Side chains at the interface of a nanobody and a UPF0033 protein

The target is a bacterial UPF0033 domain-containing protein: MSETNDQKNILPDAEIDLGEMGCGDLIIALMKALKLLKDGQVMKVRSLDSGAQADIPSWCRMRGHVFLAGPCGENNEYYYIKKGGCT

The starting binder is a nanobody (VHH): ELQLVESGGGLVQAGGSLTVSCAASGRTFSNNAMAWSRQAPGKERELVAGIFINGRTHYADTVKGRFTISRDNAKNTLYLQMNSLKPEDTAMYYCAAMSLNLIPPHGPYDYWGQGTQVTVSG

Backbone model:
């Protein structure tokens, strides 16, 4: 399984930088950001919060979004989410 | 509040260059992601370029390599340098700001300018 090549080729439709925002604030910002996307569009998320690597995938599953990749980047700060619909 | 005023639009020949500017007034320019969007008559508004608070940039594929977005936080000004202009670039160009550090492809943004017309004659 080639993790690095597939992840390097993910092309986001939108990007948000959440910095050190954590927990509830992080989730609220993601909710607001994904409401602005169409189903199937990809969001690149920058997060420096240590909890993000567990919280982002869990939130995606709960809300019906697709967690594509992360953490990645030199400081393990990037995550990729594909917006899912209520299907 | 943030007010945005575009300038620098005009008529230009195909293959030419033009710089449009967006002057911001208000105290929060440096705390916003900024973007240029454009809308041609009868078409949907589309993202042209965006720039994050930290200076990272994003470009639509249709303008990549031809357009350059930049910001000057000391002057509260956003710029778009447009090179190798084509008739298809003819549109109203809008400056936009987002208080989230987010650049969405179709908006909405928190603040919009009134737009500046760019017309490329071929």
């Amino acid at each position: 399984m080639s993790e690095t090549n597939d992840q390097k080729n993910i092309l986001p439709d939108a990007e948000i930088d959440l910095g050190e925002m954590g927990c509830g604030d992080l989730i609220i910002a993601l909710m607001k950001a994904l409401k602005l996307l169409k189903d199937g569009q990809v969001m690149k998320v920058r997060s420096l919060d240590s909890g993000a690597q567990a919280d982002i995938p869990s939130w995606c599953r709960m809300r019906g979004h697709v967690f594509l990749a992360g953490p990645c980047g030199e400081n393990n700060e990037y995550y990729y989410i594909k917006k899912g619909g209520c299907t | 509040e943030l007010q945005l005023v575009e300038s620098g639009g005009g008529l230009v020949q195909a293959g030419g260059s033009l710089t449009v500017s967006c002057a911001a007034s208000g105290r929060t320019f440096s705390n916003n992601a900024m973007a240029w969007s454009r809308q041609a008559p009868g078409k949907e508004r589309e993202l042209v370029a965006g720039i994050f608070i930290n200076g990272r940039t994003h470009y639509a594929d249709t303008v990549k390599g031809r357009f350059t977005i930049s910001r000057d936080n000391a002057k509260n000004t956003l710029y778009l340098q447009m090179n190798s202009l084509k008739p298809e670039d003819t549109a109203m160009y809008y400056c936009a700001a987002m208080s989230l550090n987010l650049i969405p492809p179709h908006g909405p943004y928190d603040y919009w300018g009134q737009g500046t017309q760019v017309t490329v004659s071929g």

The site includes a target strand, Ala14 to Asp17, the loop before it, and neighbouring strand residues Met43, Lys44, Arg46 and Tyr78. A helix contributes Lys32, Ala33 and Leu36. In the nanobody's CDR3, Asn101 and Ile103 form backbone hydrogen bonds with target Asp17 and Glu15. Leu102 rests against target Ile16, Ala33 and Met43, while Leu100 and Pro108 meet the helix. In CDR2, Phe52 lies against target Glu15, and Arg56 forms a salt bridge with it.

Numbering is sequential along each chain and follows no antibody scheme. All structures and outcomes here are computed predictions, and none comes from an experiment.

1. F52G is predicted to be severely damaging. In the starting design, this CDR2 ring lies against target Glu15. Glycine removes the side chain and loosens the backbone, and either effect could matter. The mutant has no reliable modelled placement, so its contacts cannot be read.

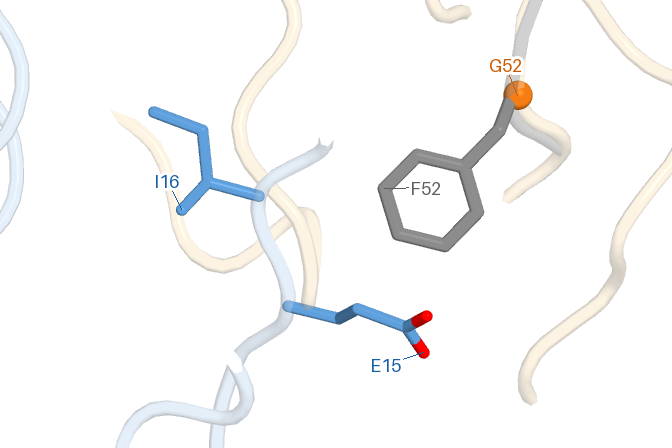
F52G laid onto the earlier design's pose, with the old side chain in gray, the new residue in orange, and target Glu15 and Ile16 in blue. These views use one predicted model apiece and draw its polar contacts as dashes; some don't hold up in repeat predictions, and the text doesn't count them.

2. With P104F, in CDR3, predicted affinity rises sharply. Proline only grazes target Ala14, whereas phenylalanine settles against both Ala14 and Leu36. The ring probably covers nonpolar surface between strand and helix, outweighing the loss of binder Leu102's contact with target Ala33. This mutant becomes the current lead.

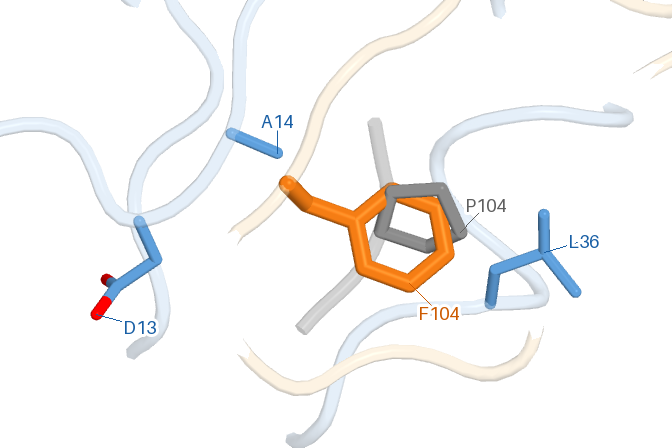
P104F beside target Asp13, Ala14 and Leu36.

3. F52Y makes predicted affinity fall steeply. In the current lead, Phe52 spans target Glu15, Ile16 and Asp17. Tyrosine keeps the acidic neighbours but loses Ile16. Its added hydroxyl may displace the ring or be costly to bury, so being aromatic does not appear sufficient here.

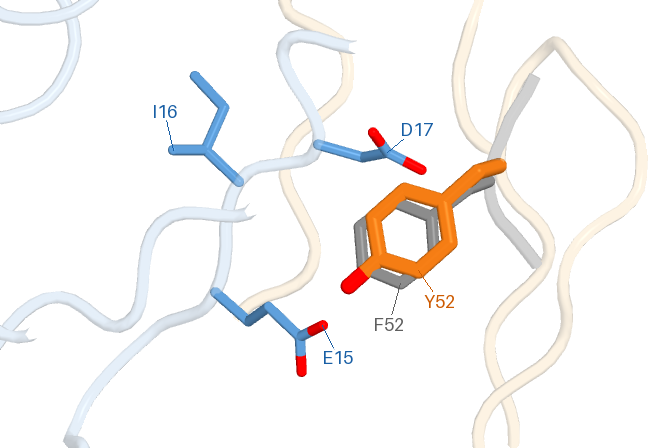
F52Y against target Glu15, Ile16 and Asp17.

4. F104P+H106R is predicted to be highly damaging. Restoring proline removes the ring that meets target Ala14 and Leu36, while His106, also in CDR3, has no stable target contact to lose. The mutant cannot be placed with confidence. Mutant 2 suggests that the reversion could suffice, and the arginine's own effect is unknown.

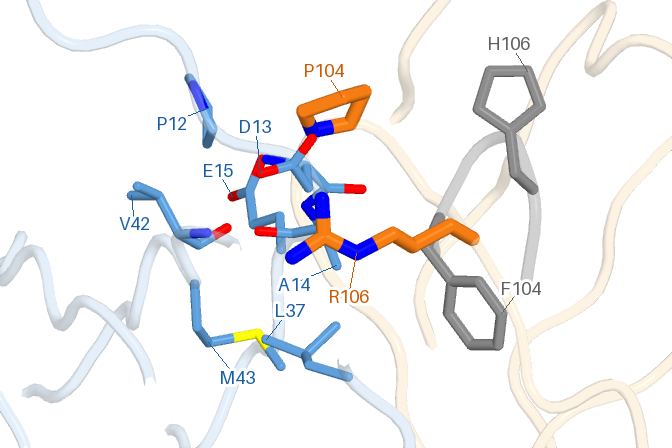
F104P+H106R laid onto the earlier design's pose, near target Pro12 to Glu15, Leu37 and Met43.

5. Predicted affinity falls a long way with R56Y. In the current lead, this CDR2 arginine forms salt bridges with target Glu15 and Asp17, hydrogen-bonds to Tyr78, and lies against Arg46 despite their like charges. Neutral tyrosine cannot replace the salt bridges, a plausible cause, although the mutant gives no dependable structure to check.

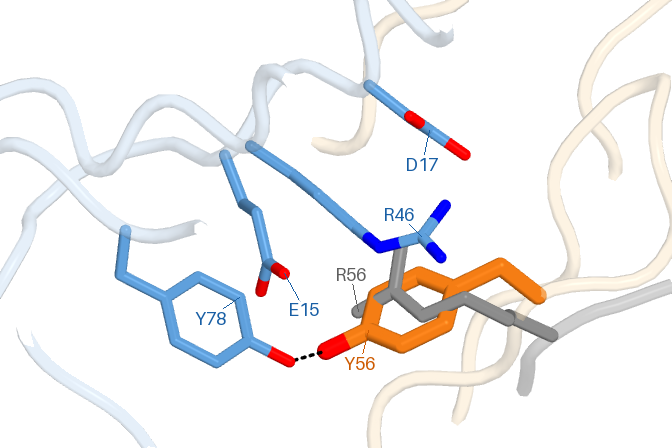
R56Y with target Glu15, Asp17, Arg46 and Tyr78.

6. M98G is predicted to be damaging. Met98 in CDR3 merely brushes target Leu36, and glycine makes no lasting contact. So small a difference hardly explains the result; methionine may instead help hold the loop in shape.

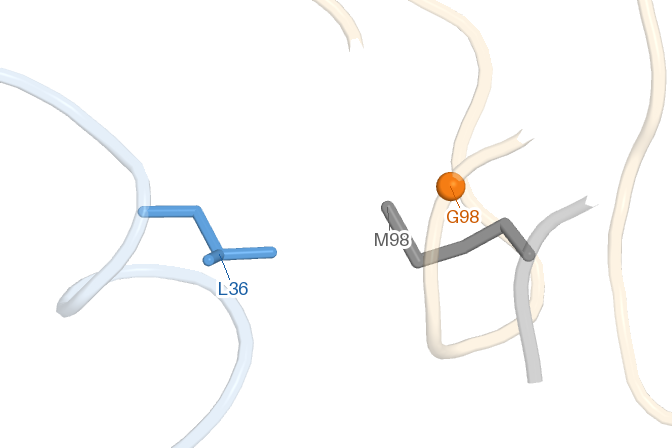
M98G near target Leu36.

7. For H58R+F104P, predicted affinity falls sharply. In CDR2, Arg58 reaches target Glu15, where histidine has no steady partner. Binder Leu100, Leu102 and Pro105 also gain contacts with target Ala29, Ala33 and Ala14, respectively. Pro104, however, loses target Leu36 and scarcely reaches Ala14. Given mutant 2, the missing ring probably outweighs these scattered gains.

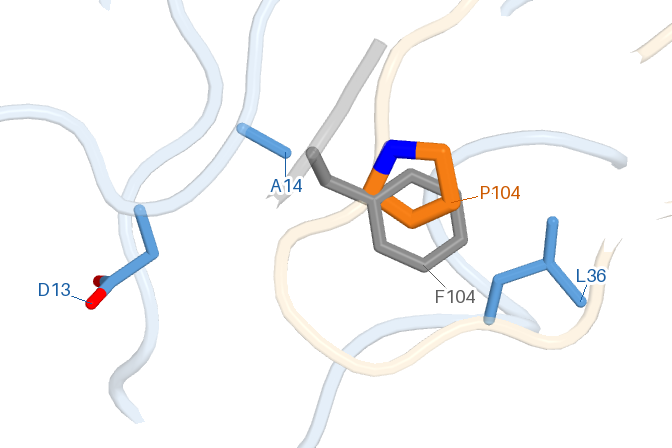
The F104P change with target Asp13, Ala14 and Leu36.

8. F52A is strongly damaging in the prediction. A methyl group is too small to replace the ring across target Glu15, Ile16 and Asp17, and no trustworthy pose emerges. Alanine lacks glycine's unusual flexibility, so loss of the ring is the simpler explanation for both this mutant and mutant 1.

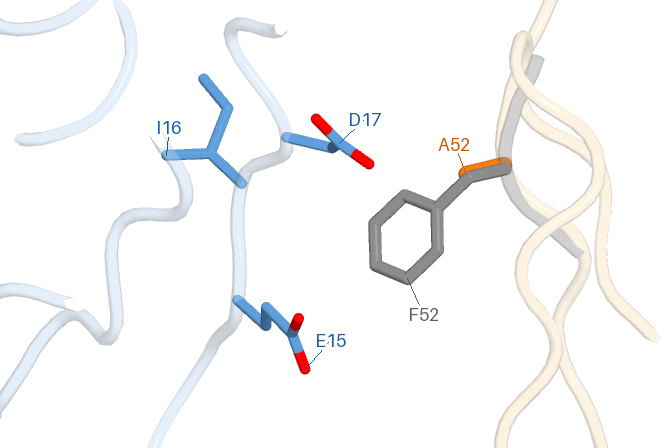
F52A laid onto the earlier design's pose, beside target Glu15, Ile16 and Asp17.

9. H58R+P105I is predicted to be highly advantageous. Arg58 replaces an unengaged histidine, forming a salt bridge with target Glu15 and a hydrogen bond to Tyr78, though it approaches the like charge of Lys44. In CDR3, Pro105 only skims target Asp13, whereas Ile105 rests against it and hydrogen-bonds to its backbone. Unlike proline, isoleucine has a backbone NH, which may let the strand pairing extend. Binder Leu102 also regains target Ala33. Neither change is tested alone, so the credit belongs to the pair, and both join Phe104 in the current lead.

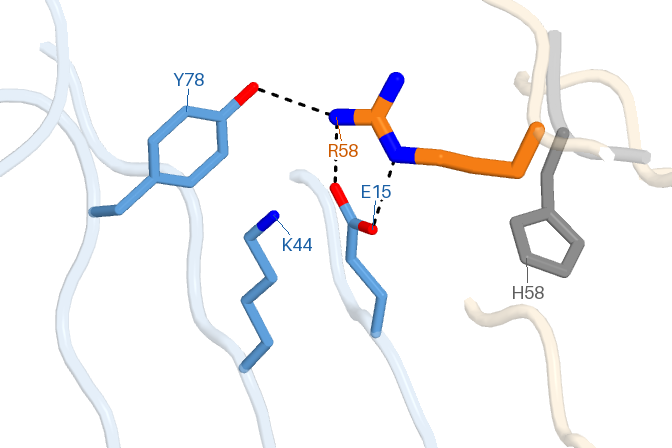
The H58R change with target Glu15, Lys44 and Tyr78.

10. R56L+N101L brings a large fall in predicted affinity. In the current lead, Arg56 no longer makes its salt bridges, but still lies against target Arg46 and bonds to Tyr78. Asn101 holds the backbone of target Asp17 through both its main chain and its side chain. Leucine side chains cannot hydrogen-bond, which may matter at either position, but the mutant's placement is too uncertain to say.

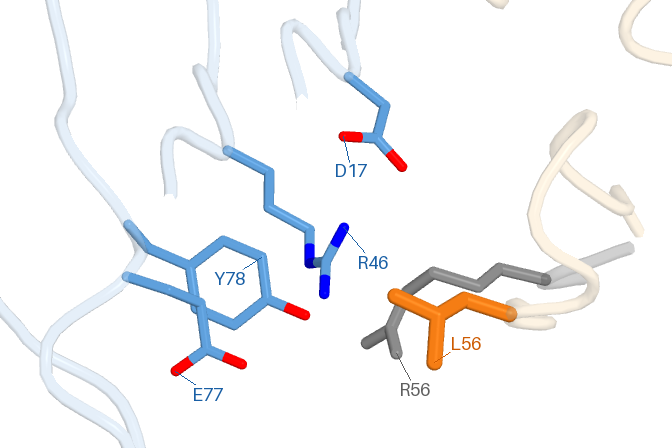
The R56L change among target Asp17, Arg46, Glu77 and Tyr78.

11. With R58Y+I105F, predicted affinity falls. Tyr58 gives up the salt bridge to target Glu15 and the bond to Tyr78, finding no stable replacement. Phe105 keeps the backbone bond to target Asp13 and spreads over Pro12 to Glu15, while binder Leu102 gains target Ala14. The wider contact may fail to repay the lost polar interactions, though the two changes are not separated.

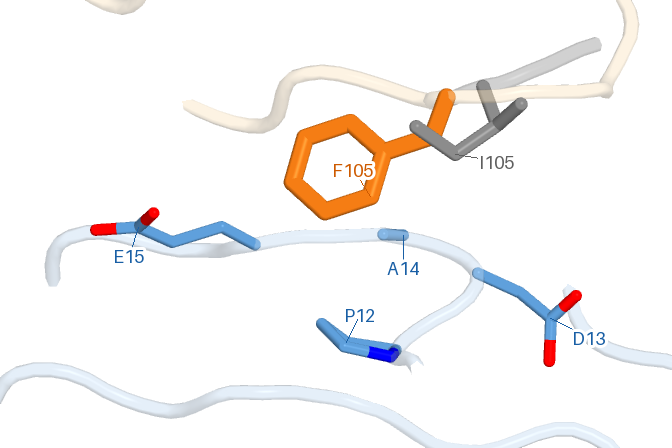
The I105F change along target Pro12, Asp13, Ala14 and Glu15.

12. R58K+N101K is predicted to be very damaging. Lys58 preserves the salt bridge with target Glu15 but not the bond to Tyr78. Lys101 retains only the main-chain pairing with target Asp17. Binder Leu100 and Leu102 both lose target Ala33, and Leu102 gains target Ala14. CDR3 may therefore sit less well against the helix, and either change could contribute.

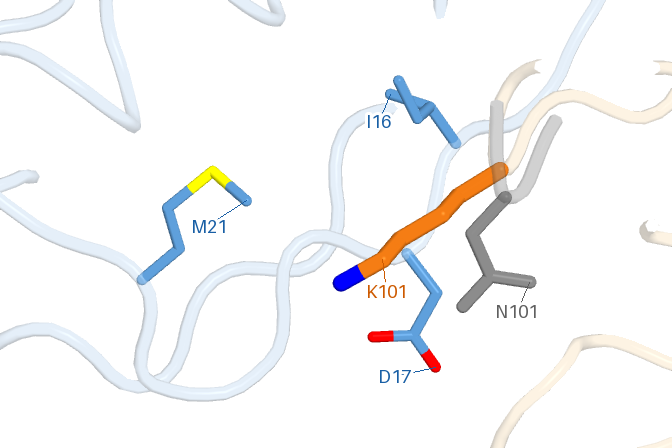
The N101K change near target Ile16, Asp17 and Met21.

13. Predicted affinity falls heavily with L102Y+I105K. Leu102 nestles among target Ile16, Ala33 and Met43. Tyrosine keeps these, adds target Ala14, Glu15, Leu36 and Leu37, and hydrogen-bonds to the Ala33 backbone. Lys105 meets target Asp13 much as isoleucine does. The contacts do not explain the loss, although crowding at binder position 102 is one possibility.

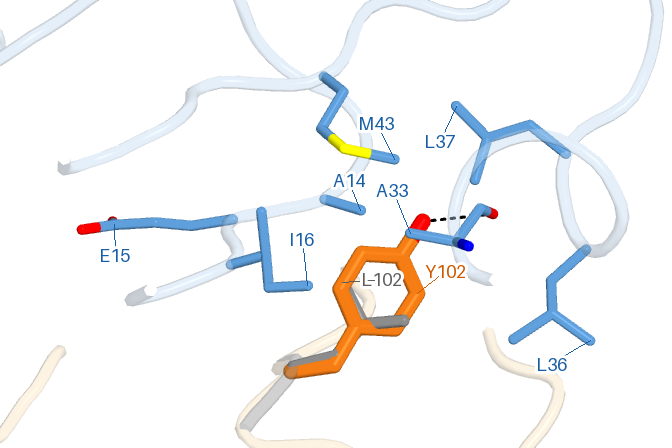
The L102Y change amid target Ala14 to Ile16, Ala33, Leu36, Leu37 and Met43.

14. F52R is predicted to be severely damaging. Arginine makes a salt bridge with target Glu15 and still touches Asp17, but loses Ile16. The nanobody shifts, taking its Arg58 away from target Tyr78 and Lys44, and its Leu102 from target Ala33. A complementary charge apparently cannot replace the fit of the flat, nonpolar ring.

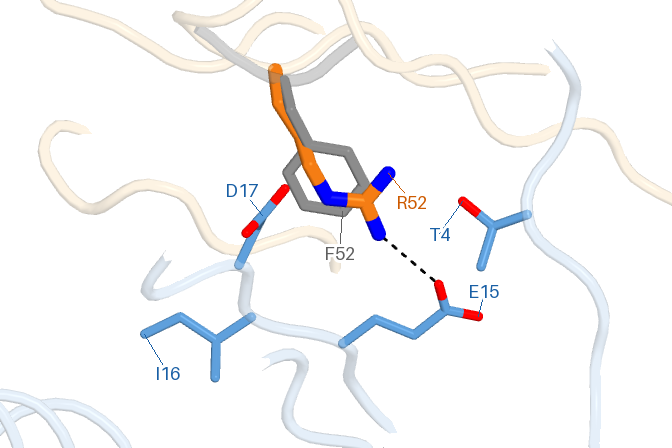
F52R with target Thr4, Glu15, Ile16 and Asp17.

15. R58K+L100I is predicted to be tolerated, with affinity about unchanged, and the current lead stays. Lys58 keeps the salt bridge to target Glu15, losing both the Tyr78 bond and the close approach to Lys44. Ile100 touches target Ala33 but no longer Lys32. Binder Asn54 loses its hydrogen bond to target Asp17, and binder Leu102 leaves Ala33. Positive charge may thus be the main need at position 58. That casts suspicion on N101K in mutant 12, without isolating it.

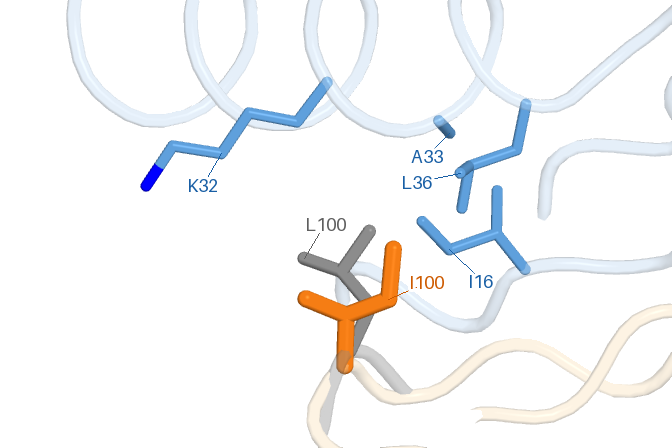
The L100I change beside target Ile16, Lys32, Ala33 and Leu36.

16. With F52G+I105V, predicted affinity falls steeply. The ring over target Glu15 to Asp17 disappears, the side chain beside target Asp13 shortens, and no reliable pose results. F52G alone is highly damaging in the prediction for mutant 1, so little can be inferred about valine.

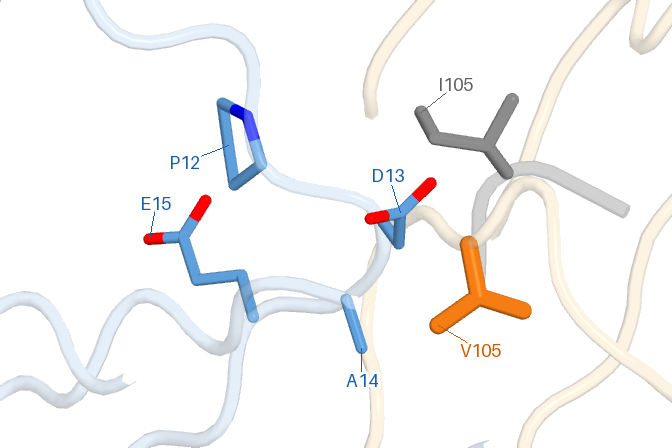
The I105V change laid onto the earlier design's pose, beside target Pro12 to Glu15.

17. F104Y is predicted to be damaging. Tyrosine keeps phenylalanine's contacts with target Ala14 and Leu36 and adds Leu37, so no lost contact accounts for the result. Its hydroxyl may be costly to strip of water in these nonpolar surroundings.

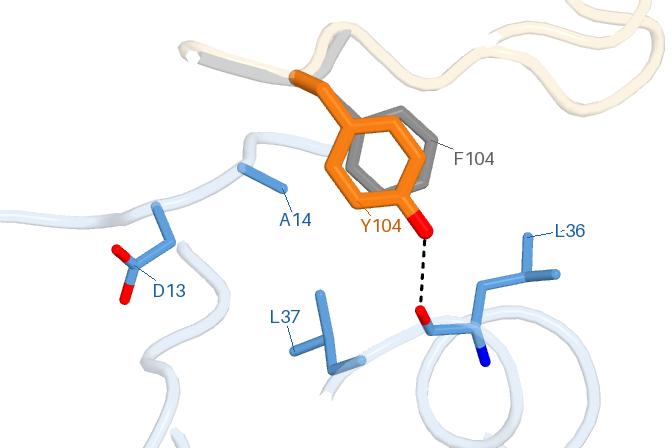
F104Y with target Asp13, Ala14, Leu36 and Leu37.

The best design overall is mutant 9, which carries H58R+P104F+P105I relative to the start. Its predicted affinity is far higher than the starting design's, and its interface is modelled with confidence.

Its sequence is: ELQLVESGGGLVQAGGSLTVSCAASGRTFSNNAMAWSRQAPGKERELVAGIFINGRTRYADTVKGRFTISRDNAKNTLYLQMNSLKPEDTAMYYCAAMSLNLIFIHGPYDYWGQGTQVTVSG

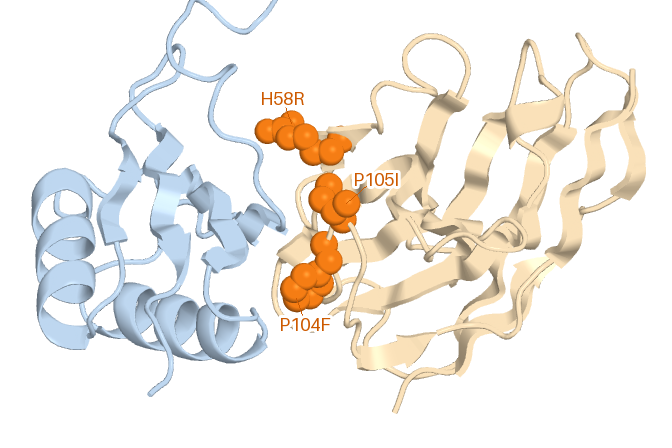
The final complex, with the target in pale blue, the binder in pale orange, and the side chains of H58R+P104F+P105I as orange spheres.

The predictions favor a CDR3 that pairs with the target's backbone, with binder Asn101, Ile103 and Ile105 facing target Asp17, Glu15 and Asp13. Nonpolar side chains accompany this pairing: leucine or isoleucine at 100 against the helix, leucine at 102 among target Ile16, Ala33 and Met43, and phenylalanine at 104 across target Ala14 and Leu36. Support is most direct for Phe104, since positions 100, 101, 102 and 105 change only in pairs and 103 is never varied.

In CDR2, the predictions favor phenylalanine at 52 over the target strand, arginine at 56 near target Tyr78, and a positive side chain at 58 facing target Glu15. They disfavor shrinking or charging Phe52, adding a hydroxyl to either interface phenylalanine, restoring proline at 104, and placing tyrosine at 56 or glycine at 98. More tentatively, they argue against replacing Asn101 or enlarging Leu102. Throughout, a suitable shape and polarity appear to count for more than simply touching more of the target.